A methionine in a target loop sat where the antibody's heavy chain (HC) and light chain (LC) met, touched by both. The target was a surface-adhesin protein E-like domain-containing protein from Cyanobacteriota, and the binder was an antibody Fv. All structures here were modeled, and every verdict on binding was a prediction from them, not a measurement.

Target sequence: MNLIKYSAALLSSAVLLTANGAIAQSAQWTRITENSVKDRFFVDASSVQRNGSIVWYWEYREFPEANNALLDVKVDQPVHGAVMRWSADCSNGSQRLRKVNAYTTNRKLIQKFDYGNDGMLIQPKAGSSTRKVMEYVCQLPQKR

Starting Fv: VH: QVQLLESGAVLARPGTSVKISCKASGFTFTDLNIHWVKQRPGQGLEWIGGNNESEGYMMYDPKFQGRVTITADTSTSTVFMELSSLRSEDTAVYYCARWEDGTLDYWGQGTLVTVSS VL: DIQMTQSPSSLSASVGDRVTITCKASQDVYKYLSWYQQKPEKAPKSLIYYADNLEDGVPSRFSGSGSGTDYTLTISSLQPEDFATYYCLQARYFPLTFGGGTKVEIK

Structure prediction before any mutation:
Amino acid sequence: MNLIKYSAALLSSAVLLTANGAIAQSAQWTRITENSVKDRFFVDASSVQRNGSIVWYWEYREFPEANNALLDVKVDQPVHGAVMRWSADCSNGSQRLRKVNAYTTNRKLIQKFDYGNDGMLIQPKAGSSTRKVMEYVCQLPQKR
Amino acid sequence: QVQLLESGAVLARPGTSVKISCKASGFTFTDLNIHWVKQRPGQGLEWIGGNNESEGYMMYDPKFQGRVTITADTSTSTVFMELSSLRSEDTAVYYCARWEDGTLDYWGQGTLVTVSS
Amino acid sequence: DIQMTQSPSSLSASVGDRVTITCKASQDVYKYLSWYQQKPEKAPKSLIYYADNLEDGVPSRFSGSGSGTDYTLTISSLQPEDFATYYCLQARYFPLTFGGGTKVEIK
């Protein structure tokens, strides 16, 4: 009997939403976790950039039901996907939202948000999906 | 109907901590997104921070980070704000308010905290 | 931080007057701006969200307008119960920032 390998990377390699030209590839998305309402959380591990305890990374989230509450601001269409840029401080467990590209179910871009240094600074709760993603990127081996 | 009920007034000494509660009714736990606003006597409104229970995080104005902790008890639909290392300038009314679609649409009655020696 | 400059800081007007209060943001807030009314000794009350949408139960004499950096709250015919302080809040950028407030006094 052939065993089918279960890999988040294989599932994440299908047609992917592009953020900002810099992450327009499919094979780099690693599925990290799924929450109780079946939102899926992915990271582009190849795009992770380190500067000391600070890690910059791209996250993709996929929402089976619309999640406009993801944004602290109103968006006029149902949000079913988001590509997000974060900077995480692995020494204290905080992270800052840098960019969001919000998408419909048909992967049509709704709106781009560029927060720069004025993005939301959050403290993900232990055990949350947001925390699991940050822990994953903070634990990646440092490459030279 | 959405209601936010805050805990009662507090008299505290400098250097101690205070923990204020905000009990929500009229909406579900996944909508328990409560922000906190400070108002010193005769002064304007100042945003402190908030929680987002559906997304699993807290956020704080950097001016308060390190002294403020926001927590939630989902079983009682209650959000708490704890402010530590109290100073005289922390004397203020502290409001909780529901965060919805980029606005603070329902407000608690406010909790007066008085810090005096 | 986004600076919210609210003008005037206070005003006196008669019942029936048209009152205009402005908020200027230090950069574009993309209509993520809300208005609040606070009566003495009371909690603030939400009036306007997303620059120009009236909250349920707010009298139609209140209206909001603006885009970019410039936003306005208008009371078309001031009533005695409108004696209050009015605040704007920008919600586009972190941290969230209020305007300094406008105290409206009835003559």
């Amino acid at each position: 009997m052939n065993l089918i390998k279960y890999s988040a990377a294989l599932l994440s390699s299908a047609v992917l939403l592009t953020a900002n030209g810099a992450i327009a590839q499919s094979a780099q998305w690693t599925r990290i976790t799924e929450n109780s309402v079946k939102d899926r959380f992915f990271v582009d591990a190849s795009s992770v950039q380190r500067n000391g305890s600070i890690v910059w990374y791209w996250e993709y989230r996929e929402f089976p039901e619309a999640n406009n509450a993801l944004l602290d601001v109103k968006v006029d269409q149902p949000v079913h996907g988001a590509v997000m840029r974060w900077s995480a401080d692995c020494s204290n467990g905080s992270q800052r939202l840098r960019k969001v590209n919000a998408y419909t179910t048909n992967r049509k871009l709704i709106q781009k948000f560029d927060y720069g240094n004025d993005g939301m600074l959050i403290q993900p709760k232990a055990g949350s999906s947001t925390r699991k993603v940050m822990e994953y990127v903070c634990q990646l081996p440092q490459k030279r | 109907q959405v209601q936010l009920l805050e805990s009662g007034a507090v008299l505290a000494r400098p250097g101690t901590s205070v923990k204020i509660s905000c009990k929500a009714s009229g909406f579900t736990f996944t909508d328990l997104n409560i922000h906190w606003v400070k108002q010193r006597p005769g002064q304007g409104l100042e945003w402190i921070g908030g929680n987002n229970e559906s997304e699993g995080y807290m956020m704080y104005d950097p001016k308060f980070q390190g002294r403020v902790t926001i927590t939630a008890d989902t079983s009682t639909s209650t959000v708490f704000m704890e402010l530590s290392s109290l100073r005289s300038e922390d004397t203020a009314v502290y409001y909780c308010a529901r965060w919805e679609d980029g606005t603070l649409d329902y407000w608690g009655q406010g909790t007066l905290v008085t810090v005096s020696s | 931080d986004i600076q919210m400059t609210q003008s005037p800081s206070s005003l006196s007007a008669s019942v029936g007057d048209r009152v205009t209060i402005t908020c200027k943001a230090s950069q574009d807030v993309y209509k993520y701006l809300s208005w609040y009314q606070q009566k003495p000794e009371k909690a603030p009350k939400s009036l306007i969200y997303y620059a120009d949408n009236l909250e349920d139960g707010v009298p139609s004499r209140f209206s909001g307008s603006g885009s970019g950096t410039d936003y306005t709250l208008t009371i078309s015919s001031l009533q005695p119960e409108d004696f209050a302080t009015y605040y704007c809040l920008q919600a586009r950028y972190f941290p969230l920032t209020f305007g300094g407030g406008t105290k409206v006094e009835i003559k």

Numbering runs sequentially along each chain, and residues without an HC or LC label belong to the target.

That methionine, M120, lay against HC Y57, HC M59 and LC F94. In CDR-H2, HC E53 and HC E55 formed salt bridges with K125 and R61, respectively, while CDR-L3 rested on F113, Y115 and D118. The starting Fv served as the working design until something outranked it.

## Design 1: LC R92->E

Under LC R92->E, the predicted interface became far weaker. The CDR-L3 arginine had leaned on the ring of F113, but with glutamate the complex could not be modeled reliably. A shorter, negative side chain probably suited this aromatic patch poorly, especially near D114. The starting Fv remained the working design.

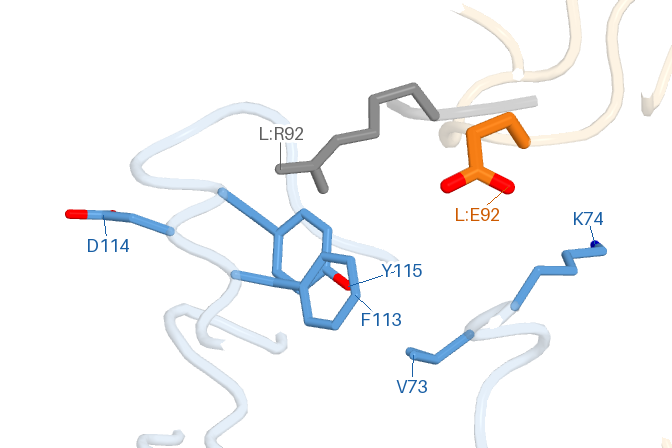
LC R92->E is shown with the old side chain in gray, the new one in orange, and target V73, K74, F113, D114 and Y115 in blue. Each close-up shows one of several predicted models, with close polar atoms joined by dashes; the text goes by what most predictions agree on, which may be fewer bonds.

## Design 2: HC D101->N

When the binder took on HC D101->N, its predicted engagement with the target was enhanced. The CDR-H3 aspartate had only grazed K74, and asparagine made no consistent contact. Elsewhere, LC Y32 settled against F113, while HC E55 drew near the similarly charged D39. These mixed changes did not clearly explain the gain. HC N101 was carried forward.

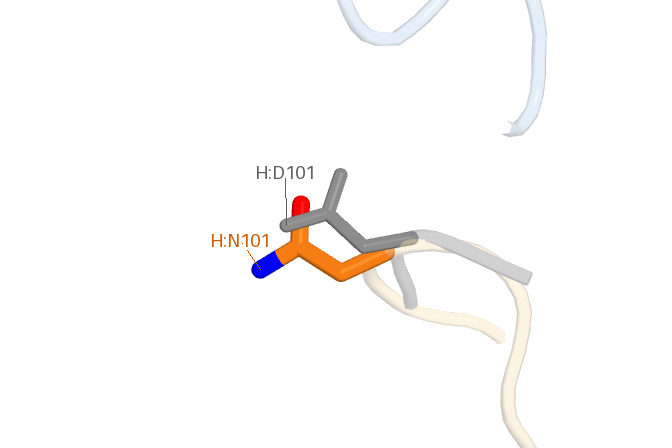
HC D101->N is shown with no target residue near enough to draw.

## Design 3: HC E53->Q

Incorporating HC E53->Q was predicted to reduce affinity. Glutamine kept roughly the shape of this CDR-H2 glutamate but lacked its charge, and the salt bridge with K125 faded to a light touch. HC M58 also lost contact with K125, and HC W99 lost its hydrogen bond to D72. A new contact between HC P62 and L121 apparently could not compensate, and HC E53 stayed.

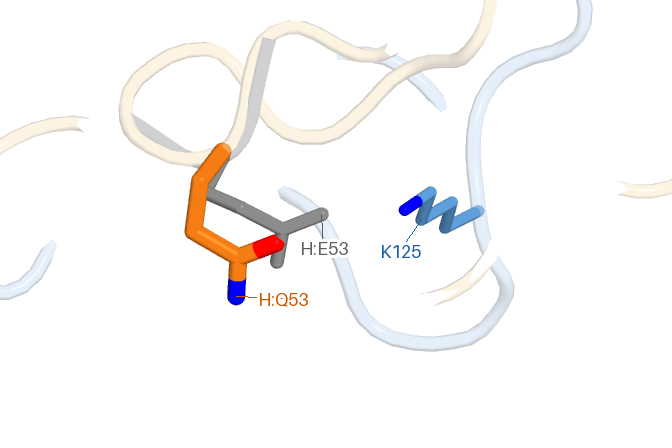
HC E53->Q is shown beside target K125.

## Design 4: LC N53->Y

On the prediction, I called LC N53->Y a heavy loser for binding. Both residues at this CDR-L2 position merely brushed K74, but after the mutation LC Y50 no longer rested against that lysine. The larger ring may have disturbed its neighbor, although the contacts hardly accounted for so large a drop. The mutation was discarded.

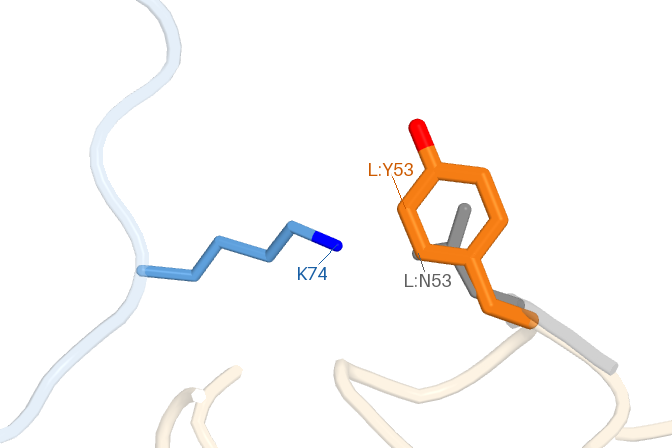
LC N53->Y is shown near target K74.

## Design 5: LC Y93->L

Per the model, LC Y93->L probably impaired recognition severely. The CDR-L3 tyrosine had lain against Y115 and D118, whereas leucine gave no trustworthy binding arrangement. Leucine is hydrophobic but lacks the flat ring and hydroxyl, suggesting that hydrophobicity alone was insufficient here. The working design was unchanged.

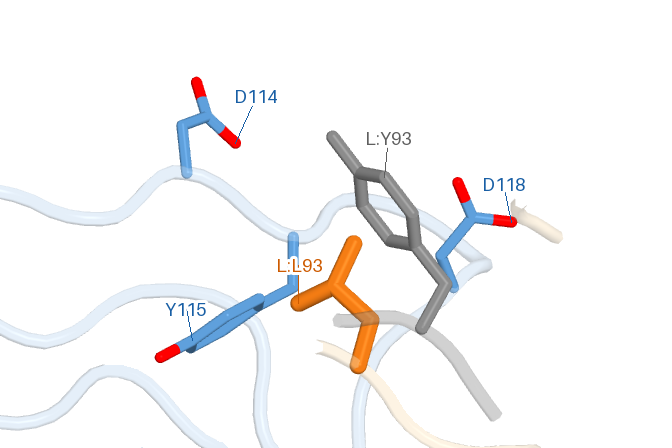
LC Y93->L is shown with target D114, Y115 and D118.

## Design 6: LC Y93->V

Under LC Y93->V, the modeled interface became much weaker. The Fv again could not be placed with confidence. Valine is shorter than leucine and presumably also failed to cover Y115 and D118 as tyrosine had. LC Y93 was retained.

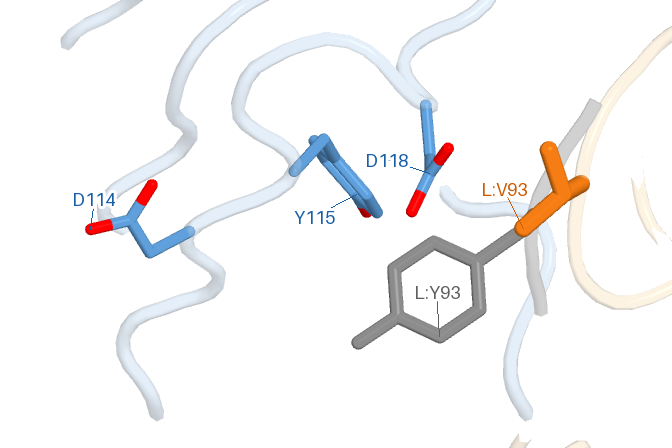
LC Y93->V is shown alongside target D114, Y115 and D118.

## Design 7: HC M58->V

Once the binder took on HC M58->V, its computed engagement improved. This CDR-H2 residue kept its backbone hydrogen bond to the backbone of Q123 and gave up methionine's contact with K125, so no added contact explained the gain. Valine branches close to the backbone and favors extended conformations, which may have steadied the pairing with the target strand. HC V58 joined HC N101 in the working design.

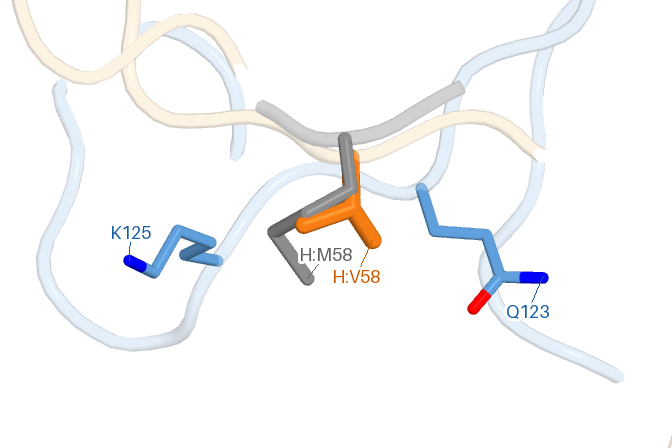
HC M58->V is shown with target Q123 and K125.

## Design 8: HC T30->R

Incorporating HC T30->R lowered the expected affinity. The CDR-H1 threonine had no lasting target contact, while arginine formed a salt bridge with D39 and lay against N67, hydrogen bonding to it. HC F29 also reached V37, and HC N101 bonded to the backbones of N68 and L71.

However, HC W99 lost its hydrogen bond to D72, LC Y93 left Y115, and LC F94 left L121. The new interactions seemed to shift the Fv at the expense of more valuable ones, and the mutation was dropped.

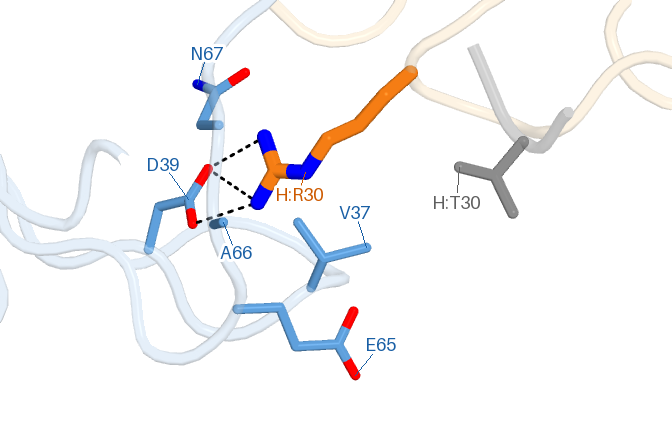
HC T30->R is shown with the old binder overlaid on the new pose, near target V37, D39, E65, A66 and N67.

## Design 9: HC E55->T

I rated HC E55->T a predicted loser for binding, by a wide margin. The CDR-H2 glutamate had made a salt bridge with R61 and a hydrogen bond from its backbone to T130. Threonine yielded no dependable complex, plausibly because it had neither the charge nor the reach to pair with R61. HC E55 stayed.

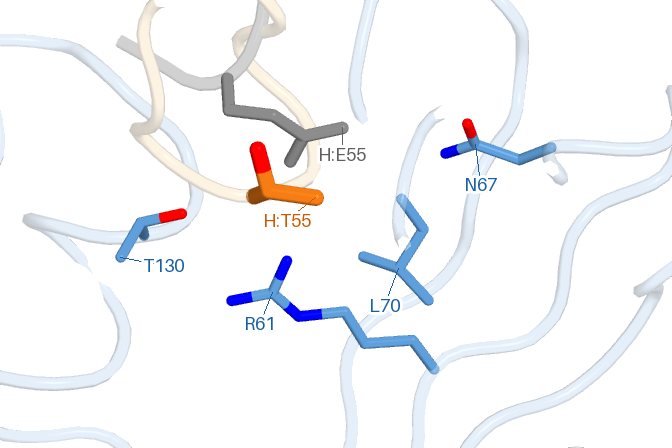
HC E55->T is shown among target R61, N67, L70 and T130.

## Design 10: HC M59->I

According to the model, HC M59->I probably did great harm to recognition. The CDR-H2 methionine had nestled against M120 and I122, but isoleucine left the binding position uncertain. Both are hydrophobic and similar in size, so the surface likely needed methionine's flexible, unbranched shape. The working design kept HC M59.

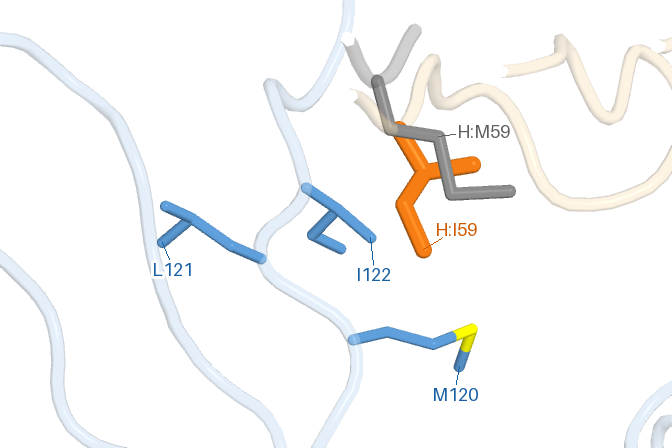
HC M59->I is shown beside target M120, L121 and I122.

## Design 11: HC Y57->I

Under HC Y57->I, the computed interface weakened sharply. This CDR-H2 tyrosine had also covered M120 and I122, and no convincing complex emerged with isoleucine. A broad ring can lie across methionine and isoleucine side chains in a way that a compact, branched residue probably could not reproduce. HC Y57 was kept.

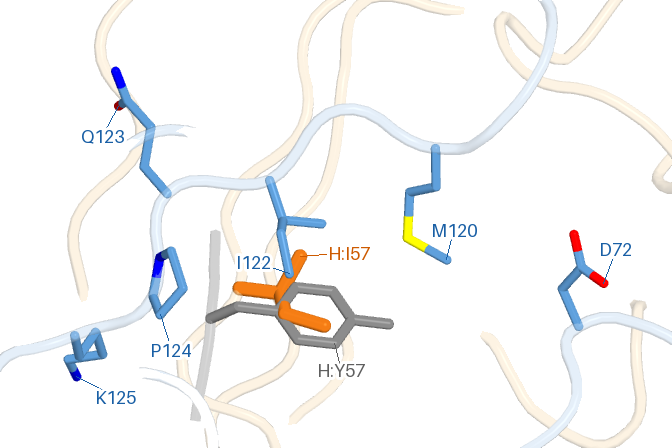
HC Y57->I is shown with target D72, M120 and I122 through K125.

## Design 12: HC V58->S

When the binder took on HC V58->S, its predicted engagement was badly impaired. The backbone bond with Q123 survived, and HC N51 gained a hydrogen bond to K125, but LC R92 parted from Y115 and LC F94 from L121. Methionine, valine and serine all made the same backbone bond, so that bond could not explain their order. Small, polar serine may have supported the local fold least well. HC V58 remained.

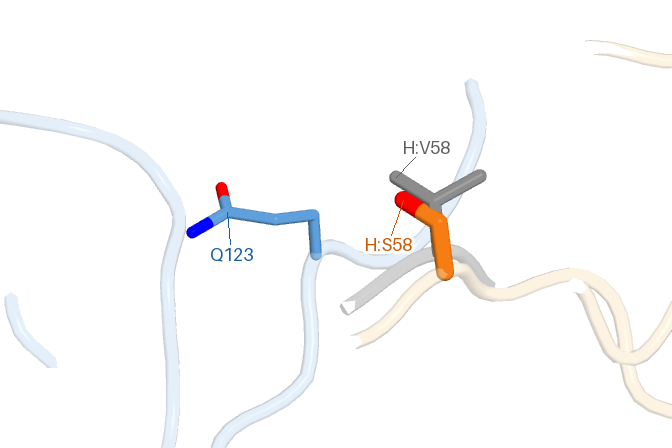
HC V58->S is shown next to target Q123.

## Design 13: LC F94->L

Incorporating LC F94->L cut the predicted affinity steeply. The CDR-L3 phenylalanine had paired its backbone with that of D118 while pressing against M120 and L121. With leucine, the model found no reliable placement. Leucine could in principle make the same backbone bond, which pointed to the ring's size and shape as what mattered. LC F94 stayed.

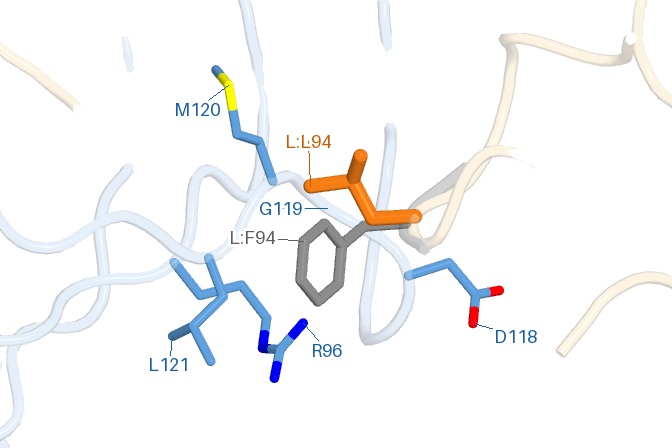
LC F94->L is shown with target R96 and D118 through L121.

## Design 14: LC R92->Y

I called LC R92->Y a big winner for predicted binding. In the working design, arginine had touched Y115 and hydrogen bonded to the backbone of D114. Tyrosine preserved both interactions and added contact with F113, so its ring probably fitted this aromatic patch better than either arginine or glutamate.

Elsewhere, HC N52 bonded to the backbone of A69, and HC E55 settled against A69 and L70. Hydrogen bonds from the HC E55 backbone to T130 and the HC G56 backbone to S128 disappeared, as did the contact of HC M59 with M120. LC Y92 was carried forward.

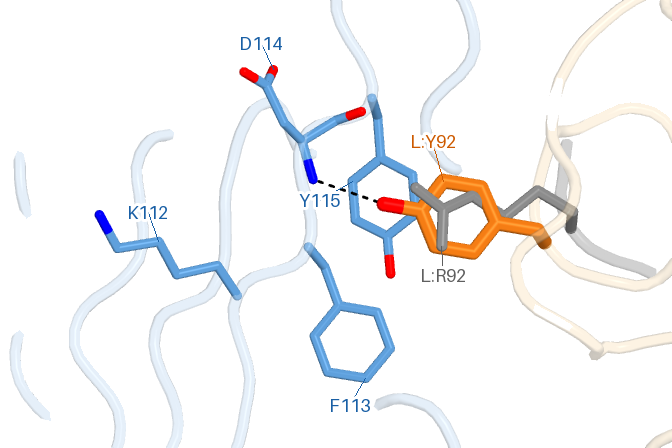
LC R92->Y is shown with target K112, F113, D114 and Y115.

## The final design and what the target favored

The best design combined HC D101->N, HC M58->V and LC R92->Y. It was predicted to bind far better than the start, with a confidently modeled interface.

Final Fv: VH: QVQLLESGAVLARPGTSVKISCKASGFTFTDLNIHWVKQRPGQGLEWIGGNNESEGYVMYDPKFQGRVTITADTSTSTVFMELSSLRSEDTAVYYCARWENGTLDYWGQGTLVTVSS VL: DIQMTQSPSSLSASVGDRVTITCKASQDVYKYLSWYQQKPEKAPKSLIYYADNLEDGVPSRFSGSGSGTDYTLTISSLQPEDFATYYCLQAYYFPLTFGGGTKVEIK

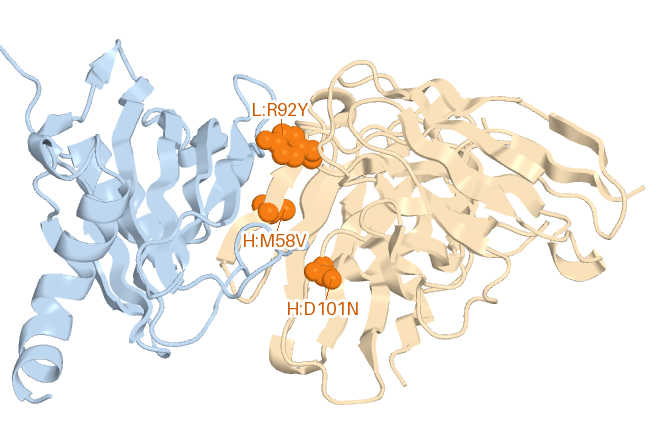
The whole final complex is shown with the target in pale blue, the binder in pale orange, and side chains that differ from the start as orange spheres.

The predictions favored aromatic side chains along the target stretch from F113 to I122: tyrosine at LC 92, LC 93 and HC 57, and phenylalanine at LC 94, with a flexible methionine at HC 59. They favored glutamates at HC 53 and HC 55, facing K125 and R61. Valine did best at HC 58, where the backbone paired with Q123. Neutral asparagine was preferred to aspartate at HC 101, which in the final complex bonded to D72 and the backbone of K74.

The predictions argued against trading those rings for aliphatic side chains, removing either salt bridge, or placing glutamate at LC 92, serine at HC 58 or isoleucine at HC 59. They also disfavored the larger residues tried at the rim, tyrosine at LC 53 and arginine at HC 30, even though the arginine made new contacts.